# A nanobody against a polymerase nucleotidyl transferase domain

How do you hold on to a surface that mixes oily side chains, charges and exposed backbone? The oily groups are best covered, but any polar group buried along the way loses its water and needs a new partner. That is the problem posed by our target, a polymerase nucleotidyl transferase domain-containing protein from Bacteroidota. Every structure and binding outcome here comes from computation, with nothing measured.

The target sequence: MRNLIIFDLDKTCLMTNDNSNTFSIIREIVSRILPNSKILLFGSRARKDYSDDSDYDFLIITRETIDIRKKRTLKSVLRKELAQLKIPADILIQSEEEIISKKEITGHILRHVLREGVAL

The starting nanobody: EVQLVESGGGLVQAGGSLRLSCVASGITFDDFWIAWYRQPPGNERDWVATINSEGTGYADSVKGRFTVSRDNAKNTLYLQMNSLEPEDTATYYCWDILNGIWGQGTLVTVSS

Modelled complex:
């Protein structure tokens, strides 16, 4: 029986071990809500130029396109779960098809996310 | 209005199996996004599995032992639980993530 986790984590532990432990927690929480999705971290945490108070910016990549009302609800649920663990998050949800259609648009944030993103 | 009712809980010996049901009303099954959670006695709710249109996902502690399935004609989701262990003792809930609705729960007790 191995269960590493996890609701026992102290928020002090989370702040002192940001990269590996926090990413595992994010991956786990996202998997509960959006199974079989992929996660890319971007922004200051991906560039390693963050402060302790910096948000975690991540893109969740889904196989099927999710309508905008469902995306809003899913982001709200995810932010609530992460906030209980003191992980402030900014979340994008895009399907593989949406990424393909939007990645060629000049200046679109997805171009930056795809170039700098770190898979979780 | 969405309602979820769990059933199928009971007492089972370790190594045994149970099948739980979550009967839904007010949901179109093309739009469902439902998770199974469990609450062990004296503890917080733990995620077990999620099912949506893309497929299913499982907590590491239940992978290979538990399977979620659905029957659209009956508006019912199932949790097949095999190789049960005493640590699986909990009240099991289904949760409609999109509507924010929890069922009332069904108790599973696994004896040594």
């Amino acid at each position: 029986m191995r269960n590493l986790i996890i609701f026992d984590l102290d928020k002090t532990c989370l702040m002192t071990n940001d990269n590996s432990n926090t990413f595992s927690i994010i991956r786990e929480i996202v998997s509960r809500i959006l199974p079989n999705s992929k996660i890319l971290l971007f922004g200051s945490r991906a560039r390693k130029d963050y402060s302790d108070d910096s948000d975690y910016d991540f893109l969740i990549i889904t196989r099927e396109t999710i309508d905008i009302r469902k995306k809003r609800t899913l982001k709200s649920v995810l932010r609530k779960e992460l906030a209980q663990l003191k992980i402030p998050a900014d979340i994008l949800i895009q399907s593989e098809e949406e990424i393909i259609s939007k990645k060629e648009i000049t200046g679109h944030i997805l171009r930056h996310v795809l170039r700098e993103g770190v898979a979780l | 209005e969405v309602q979820l009712v769990e059933s199928g809980g009971g007492l089972v010996q370790a190594g045994g199996s149970l099948r739980l049901s979550c009967v839904a009303s007010g949901i179109t099954f093309d739009d469902f996004w439902i998770a199974w959670y469990r609450q062990p006695p004296g503890n917080e709710r733990d995620w077990v599995a999620t099912i949506n249109s893309e497929g299913t996902g499982y907590a590491d502690s239940v992978k290979g032992r538990f399977t979620v399935s659905r029957d659209n004609a009956k508006n019912t989701l199932y949790l097949q639980m095999n190789s049960l262990e005493p640590e699986d003792t909990a009240t099991y809930y289904c949760w409609d993530i999109l509507n924010g609705i929890w069922g009332q729960g069904t108790l599973v007790t696994v004896s040594s």

We number residues sequentially along each chain, without an antibody numbering scheme. Swaps are always in the binder, and each variant is built from, and compared with, the best design so far.

In the starting model, binder W33 rests on target L34, I66 and L74 and hydrogen-bonds to the backbone of target I33. Binder D31 pairs with target K70. CDR2 runs along the target loops carrying P35, N36 and E64, while CDR3 meets the helices.

## The CDR1 charge and the CDR3 side chains

We begin with D31->S + T56->I + I97->L, and predicted binding is diminished. In CDR1, serine gives up the salt bridge to target K70. In CDR2, I56 only grazes target P35 and N36, losing the backbone hydrogen bond to N36. In CDR3, L97 keeps target I33 and adds T73 and V77. Elsewhere, the hydrogen bond to the target I33 backbone passes from binder W33 to N52. The extra packing apparently cannot cover the losses, and we keep the starting design.

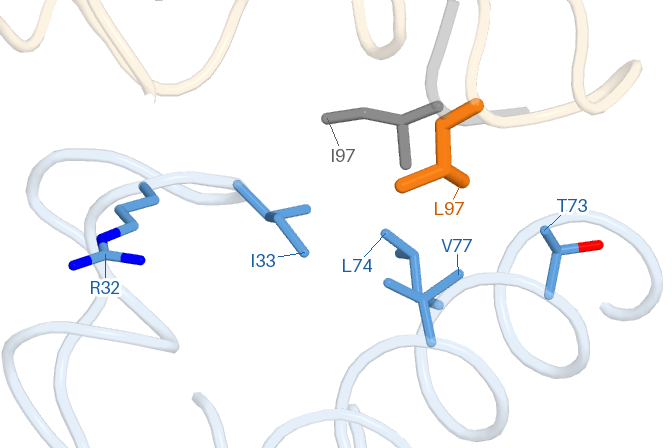
The I97->L swap, with the old side chain in gray, the new one in orange, and target residues, including I33, T73 and V77, in blue. Here and below, any dashes link polar atoms that lie close in one sampled model; the description keeps to bonds found in a majority of the models.

The D31->T + L98->A variant is predicted to bind much worse. The model cannot place it reliably, so we can reason only from what is taken away. Threonine has no charge to offer target K70, and alanine is likely too short to reach target K70 and L74 as the CDR3 leucine does.

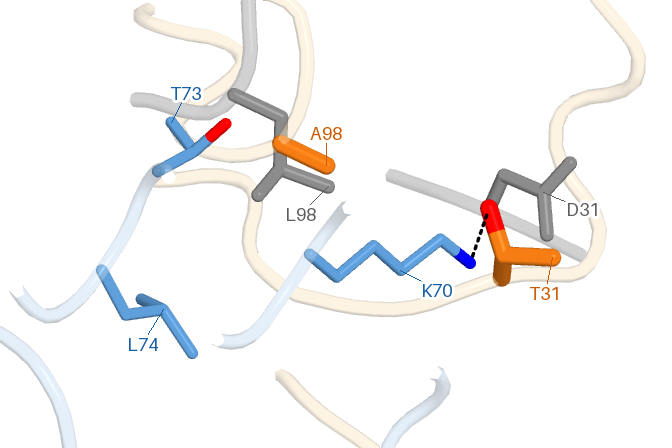
The L98->A and D31->T swaps beside target K70, T73 and L74.

With D31->R + I97->M + L98->Q, the predicted grip loosens sharply, and no dependable complex emerges. Arginine would set a positive charge against target K70, while glutamine brings a polar amide to leucine's place on target L74. Methionine keeps the position beside target I33 hydrophobic, but we cannot separate its effect.

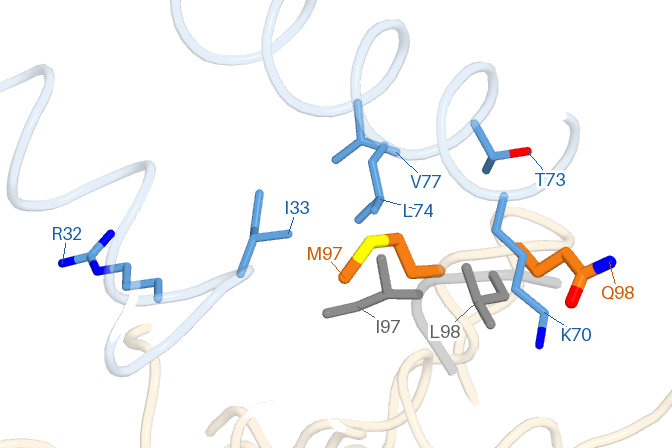
The I97->M and L98->Q swaps near target I33, K70, L74 and V77.

D31->N + G57->F gives a large loss in computed affinity, with the docking left uncertain. Asparagine has nearly the shape of aspartate, but cannot form the salt bridge to target K70. Meanwhile, a bulky ring replaces a CDR2 glycine that just brushes target P35. Lost charge, crowding or both could be responsible.

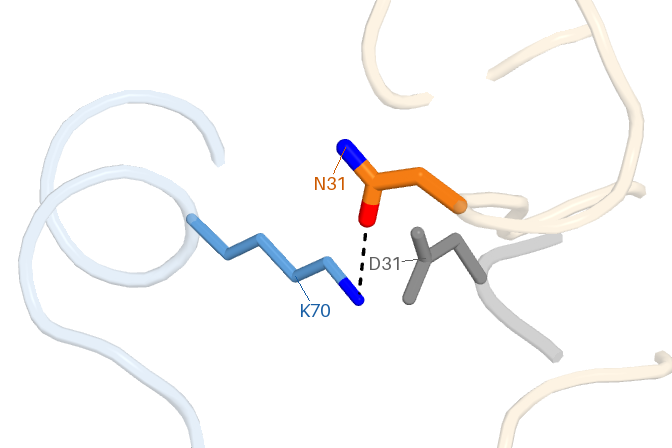
The D31->N swap next to target K70.

## The middle of the binding face

For W33->F + N52->F + T56->L, predicted binding is greatly diminished, and there is no trustworthy arrangement to inspect. Phenylalanine is aromatic, but lacks the ring NH that tryptophan can donate to the target I33 backbone. A second ring replaces CDR2's N52, which only skims target I33 and P35, and leucine might disturb the backbone bond from binder position 56 to target N36.

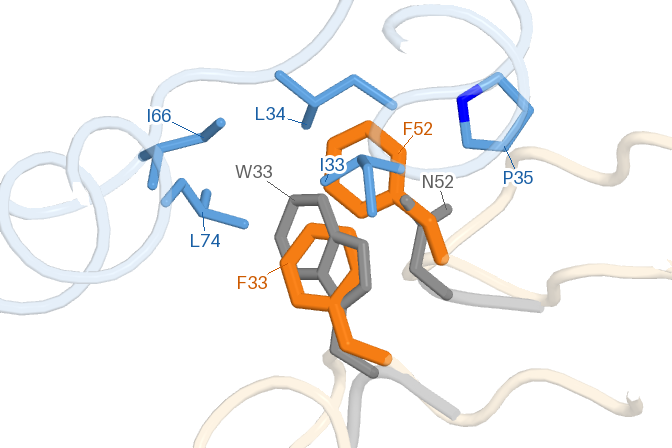
The W33->F and N52->F swaps among target I33, L34, P35, I66 and L74.

The T50->P + W95->F + L98->F variant is also expected to bind far worse, and finds no convincing fit. T50, at the start of CDR2, hydrogen-bonds to the target R32 backbone and lies against target P35. Proline has no donor and could distort the strand. The phenylalanines reshape CDR3 where it meets target I33, K70 and L74.

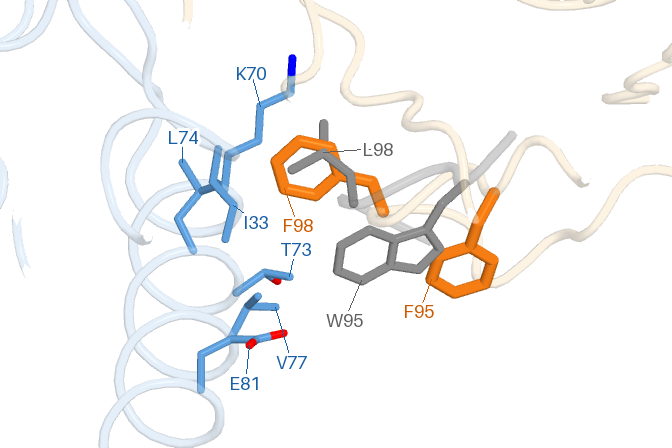
The L98->F and W95->F swaps near target I33, K70, L74 and V77.

The modelled grip of T50->I + N52->I + L98->T weakens greatly, leaving its position on the target unresolved. Isoleucine is branched like threonine, but has no hydroxyl for the target R32 backbone. Position 52 loses its polar group too, and the shorter T98 would probably cover less of target K70 and L74.

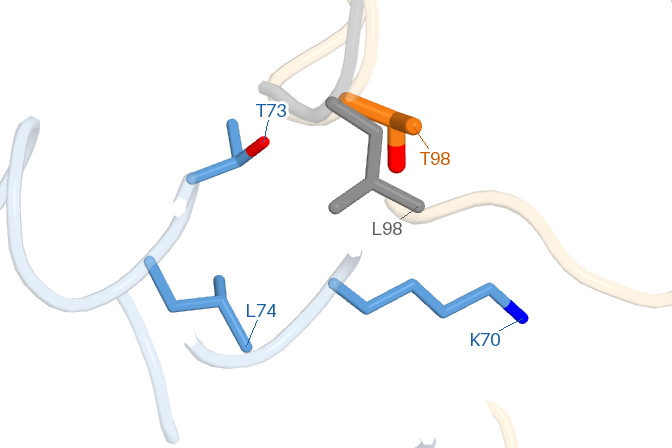
The L98->T swap by target K70, T73 and L74, with the variant laid onto the earlier design's pose.

D31->L + I97->T brings a steep drop in predicted affinity, without a credible complex. Leucine cannot pair with the charge on target K70, and threonine puts a hydroxyl where isoleucine meets the hydrophobic target I33. Both look like chemical mismatches.

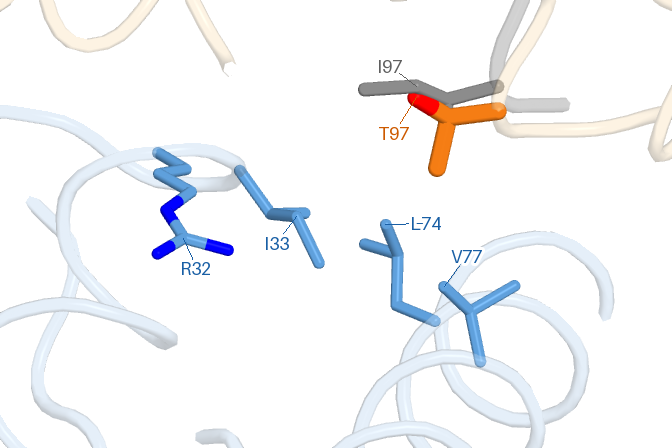
The I97->T swap near target R32, I33, L74 and V77.

Make W33->M + S53->Y + L98->T, and computed binding falls a long way, again with no reliable placement. Methionine offers neither tryptophan's broad face for target L34, I66 and L74 nor its donor. Tyrosine replaces a small CDR2 serine that hydrogen-bonds to target E64, and threonine again shortens the side chain facing target L74. The starting design remains the best so far.

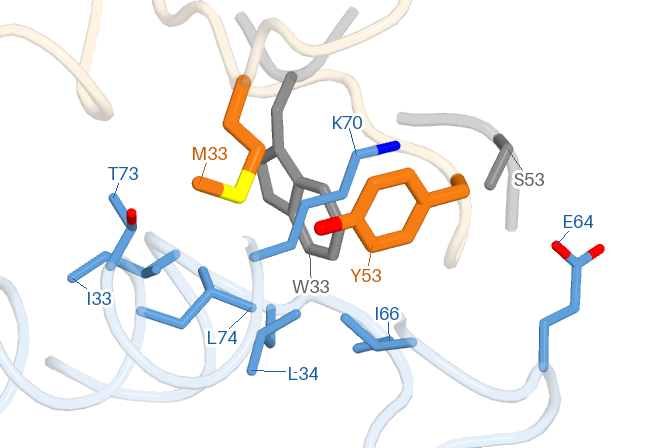
The W33->M and S53->Y swaps near target I33, L34, E64, I66 and L74.

## The edges of CDR2 and CDR3

The G55->N + G100->Q variant is expected to bind better. In CDR2, G55 only grazes target N36, whereas asparagine forms a hydrogen bond with it. At the end of CDR3, Q100 makes a faint contact with target V77, where glycine has nothing steady. The nanobody also shifts: its L98 gains target T73, its S53 releases target E64, and its E54 leaves target R63. The new amide bond is a plausible cause, though the swaps are never tested apart. We carry both forward.

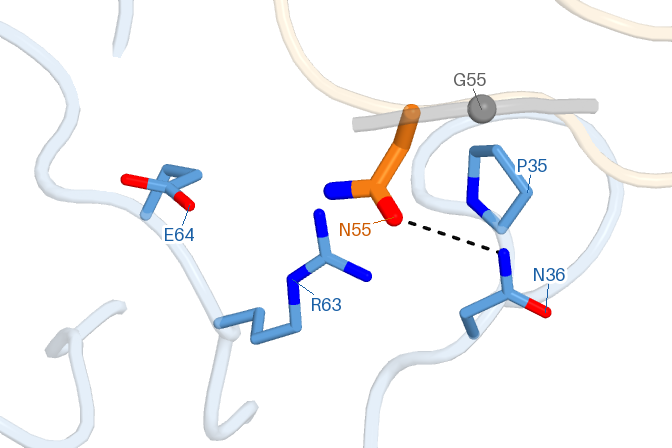
The G55->N swap beside target P35, N36, R63 and E64.

With D31->I + N55->H + G57->N, the predicted hold slackens severely, and the model settles on no clear complex. Isoleucine removes the salt bridge to target K70. Histidine may not reproduce asparagine's bond to target N36, and N57 adds a side chain close to target P35.

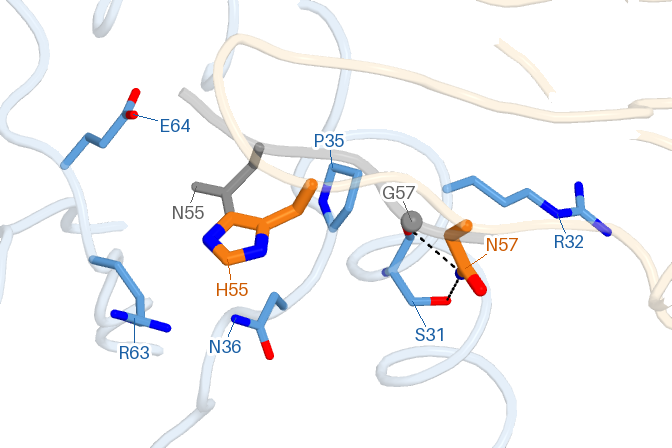
The N55->H and G57->N swaps near target P35, N36, R63 and E64.

W33->S + I97->Y + L98->N shows a large loss in expected affinity, and its placement is doubtful. Serine strips away the ring covering target L34, I66 and L74. Asparagine shortens and polarizes the side chain lying on target K70, T73 and L74. With so much removed, we learn little about tyrosine facing target I33 and V77.

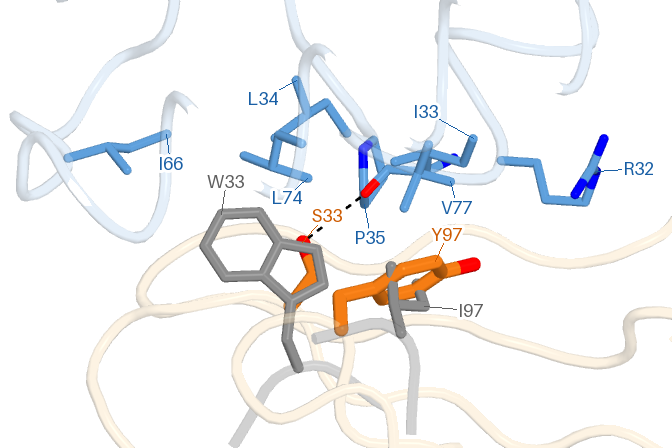
The I97->Y and W33->S swaps among target I33, L34, I66, L74 and V77.

For D30->G + E54->L + I97->K, predicted binding is much reduced, with no believable docking. D30, in CDR1, has no stable target contact to lose. Leucine in CDR2 removes a negative charge close to target E64, which sounds helpful. But lysine brings a charge to hydrophobic target I33 and V77, and that cost may hide any benefit.

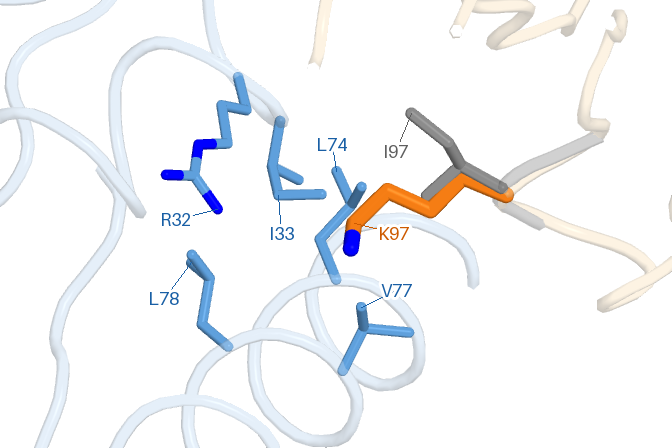
The I97->K swap by target I33, L74, V77 and L78, with the variant laid onto the earlier design's pose.

## CDR2 between the target loops

The N52->S + T56->I + I97->Y variant is predicted to bind better. N52 has no lasting contact in the best design so far, while the smaller serine hydrogen-bonds to target E64. I56 keeps the bond to target N36, which uses the binder's backbone, and Y97 covers target I33 and V77 as isoleucine does. Around them, binder W33 gains packing on target E64, E54 gains a backbone bond to it, and framework Y37 bonds to target R32, although binder W95 leaves target I33.

Notice that T56->I and I97->Y have each appeared in a losing variant, so a combination's result need not apply to every member. The added hydrogen bonds may explain this gain, but no single swap can claim it. All three go forward.

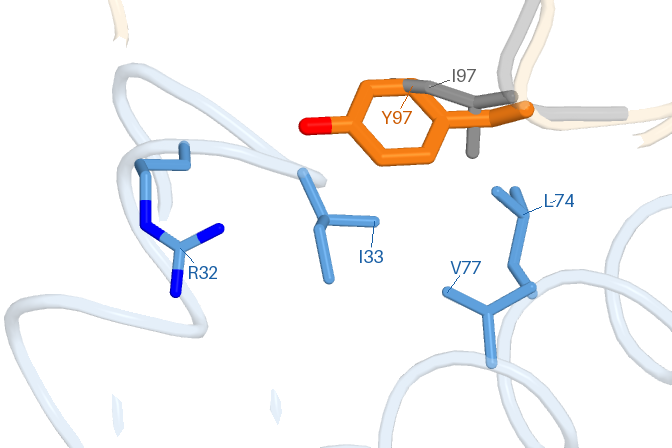
The I97->Y swap beside target R32, I33, L74 and V77.

Under S52->R + G57->K, the computed grip loosens drastically, and the complex becomes uncertain. Arginine might seem a natural partner for target E64, but it may be too long for the space where serine makes its bond. Lysine also adds bulk and charge where glycine skims target P35 and N36.

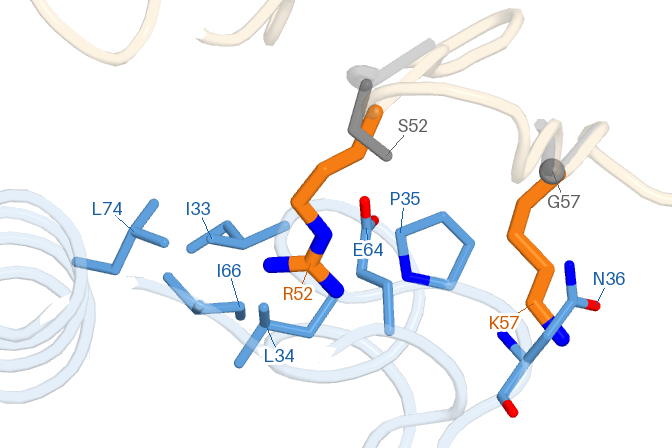
The S52->R and G57->K swaps near target P35, N36 and E64, with the variant laid onto the earlier design's pose.

S52->H + N55->Y + G57->A gives a large loss in predicted affinity, and here we have contacts to read. Histidine only brushes target E64, losing serine's hydrogen bond. Tyrosine spreads over target P35, N36, R63 and E64, but gives up asparagine's bonds to N36 and the P35 backbone. Alanine sits against target P35, while binder W33 and E54 lose their packing and bonding with target E64. Added packing seems a poor exchange for those polar contacts.

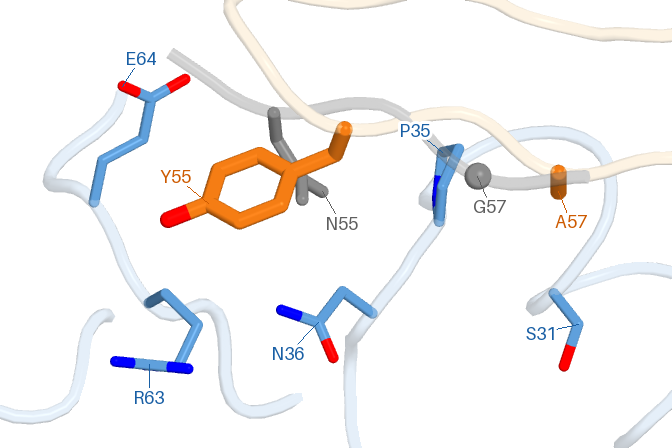
The N55->Y and G57->A swaps beside target P35, N36, R63 and E64.

## The whole interface

The best design overall carries N52->S + G55->N + T56->I + I97->Y + G100->Q. It is predicted to bind far better than the start, with moderate confidence in the modelled interface.

The final sequence: EVQLVESGGGLVQAGGSLRLSCVASGITFDDFWIAWYRQPPGNERDWVATISSENIGYADSVKGRFTVSRDNAKNTLYLQMNSLEPEDTATYYCWDYLNQIWGQGTLVTVSS

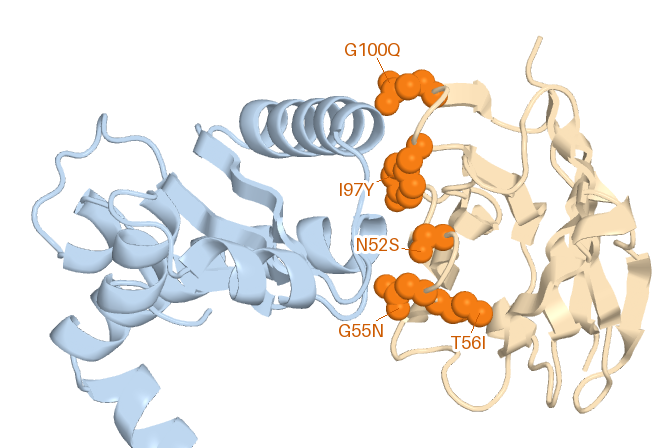
The whole final complex, with the target in pale blue, the binder in pale orange, and side chains that differ from the start as orange spheres.

So what does this target want? Remembering that every swap comes with others, the predictions favor a hydrophobic center ringed by well-matched polar groups. Keep binder W33, which combines broad packing on target L34, I66 and L74 with a bond to the target I33 backbone. Keep a leucine at binder 98 for target K70, T73 and L74, and a largely nonpolar residue, here tyrosine, at 97 for target I33 and V77. Keep the negative charge of binder D31, which finally pairs with both target R69 and K70.

Along CDR2, the predictions favor compact hydrogen-bonding side chains: T50 for the target R32 backbone, S52 for target E64, and N55 for target N36 and the P35 backbone. Binder position 56 bonds through its backbone and can accept isoleucine, while framework Y37 and W47 attend to target R32.

They argue against neutralizing or reversing binder D31, shrinking W33, replacing L98, putting charge at 97, adding bulk at 52 or 55, and giving G57 a side chain.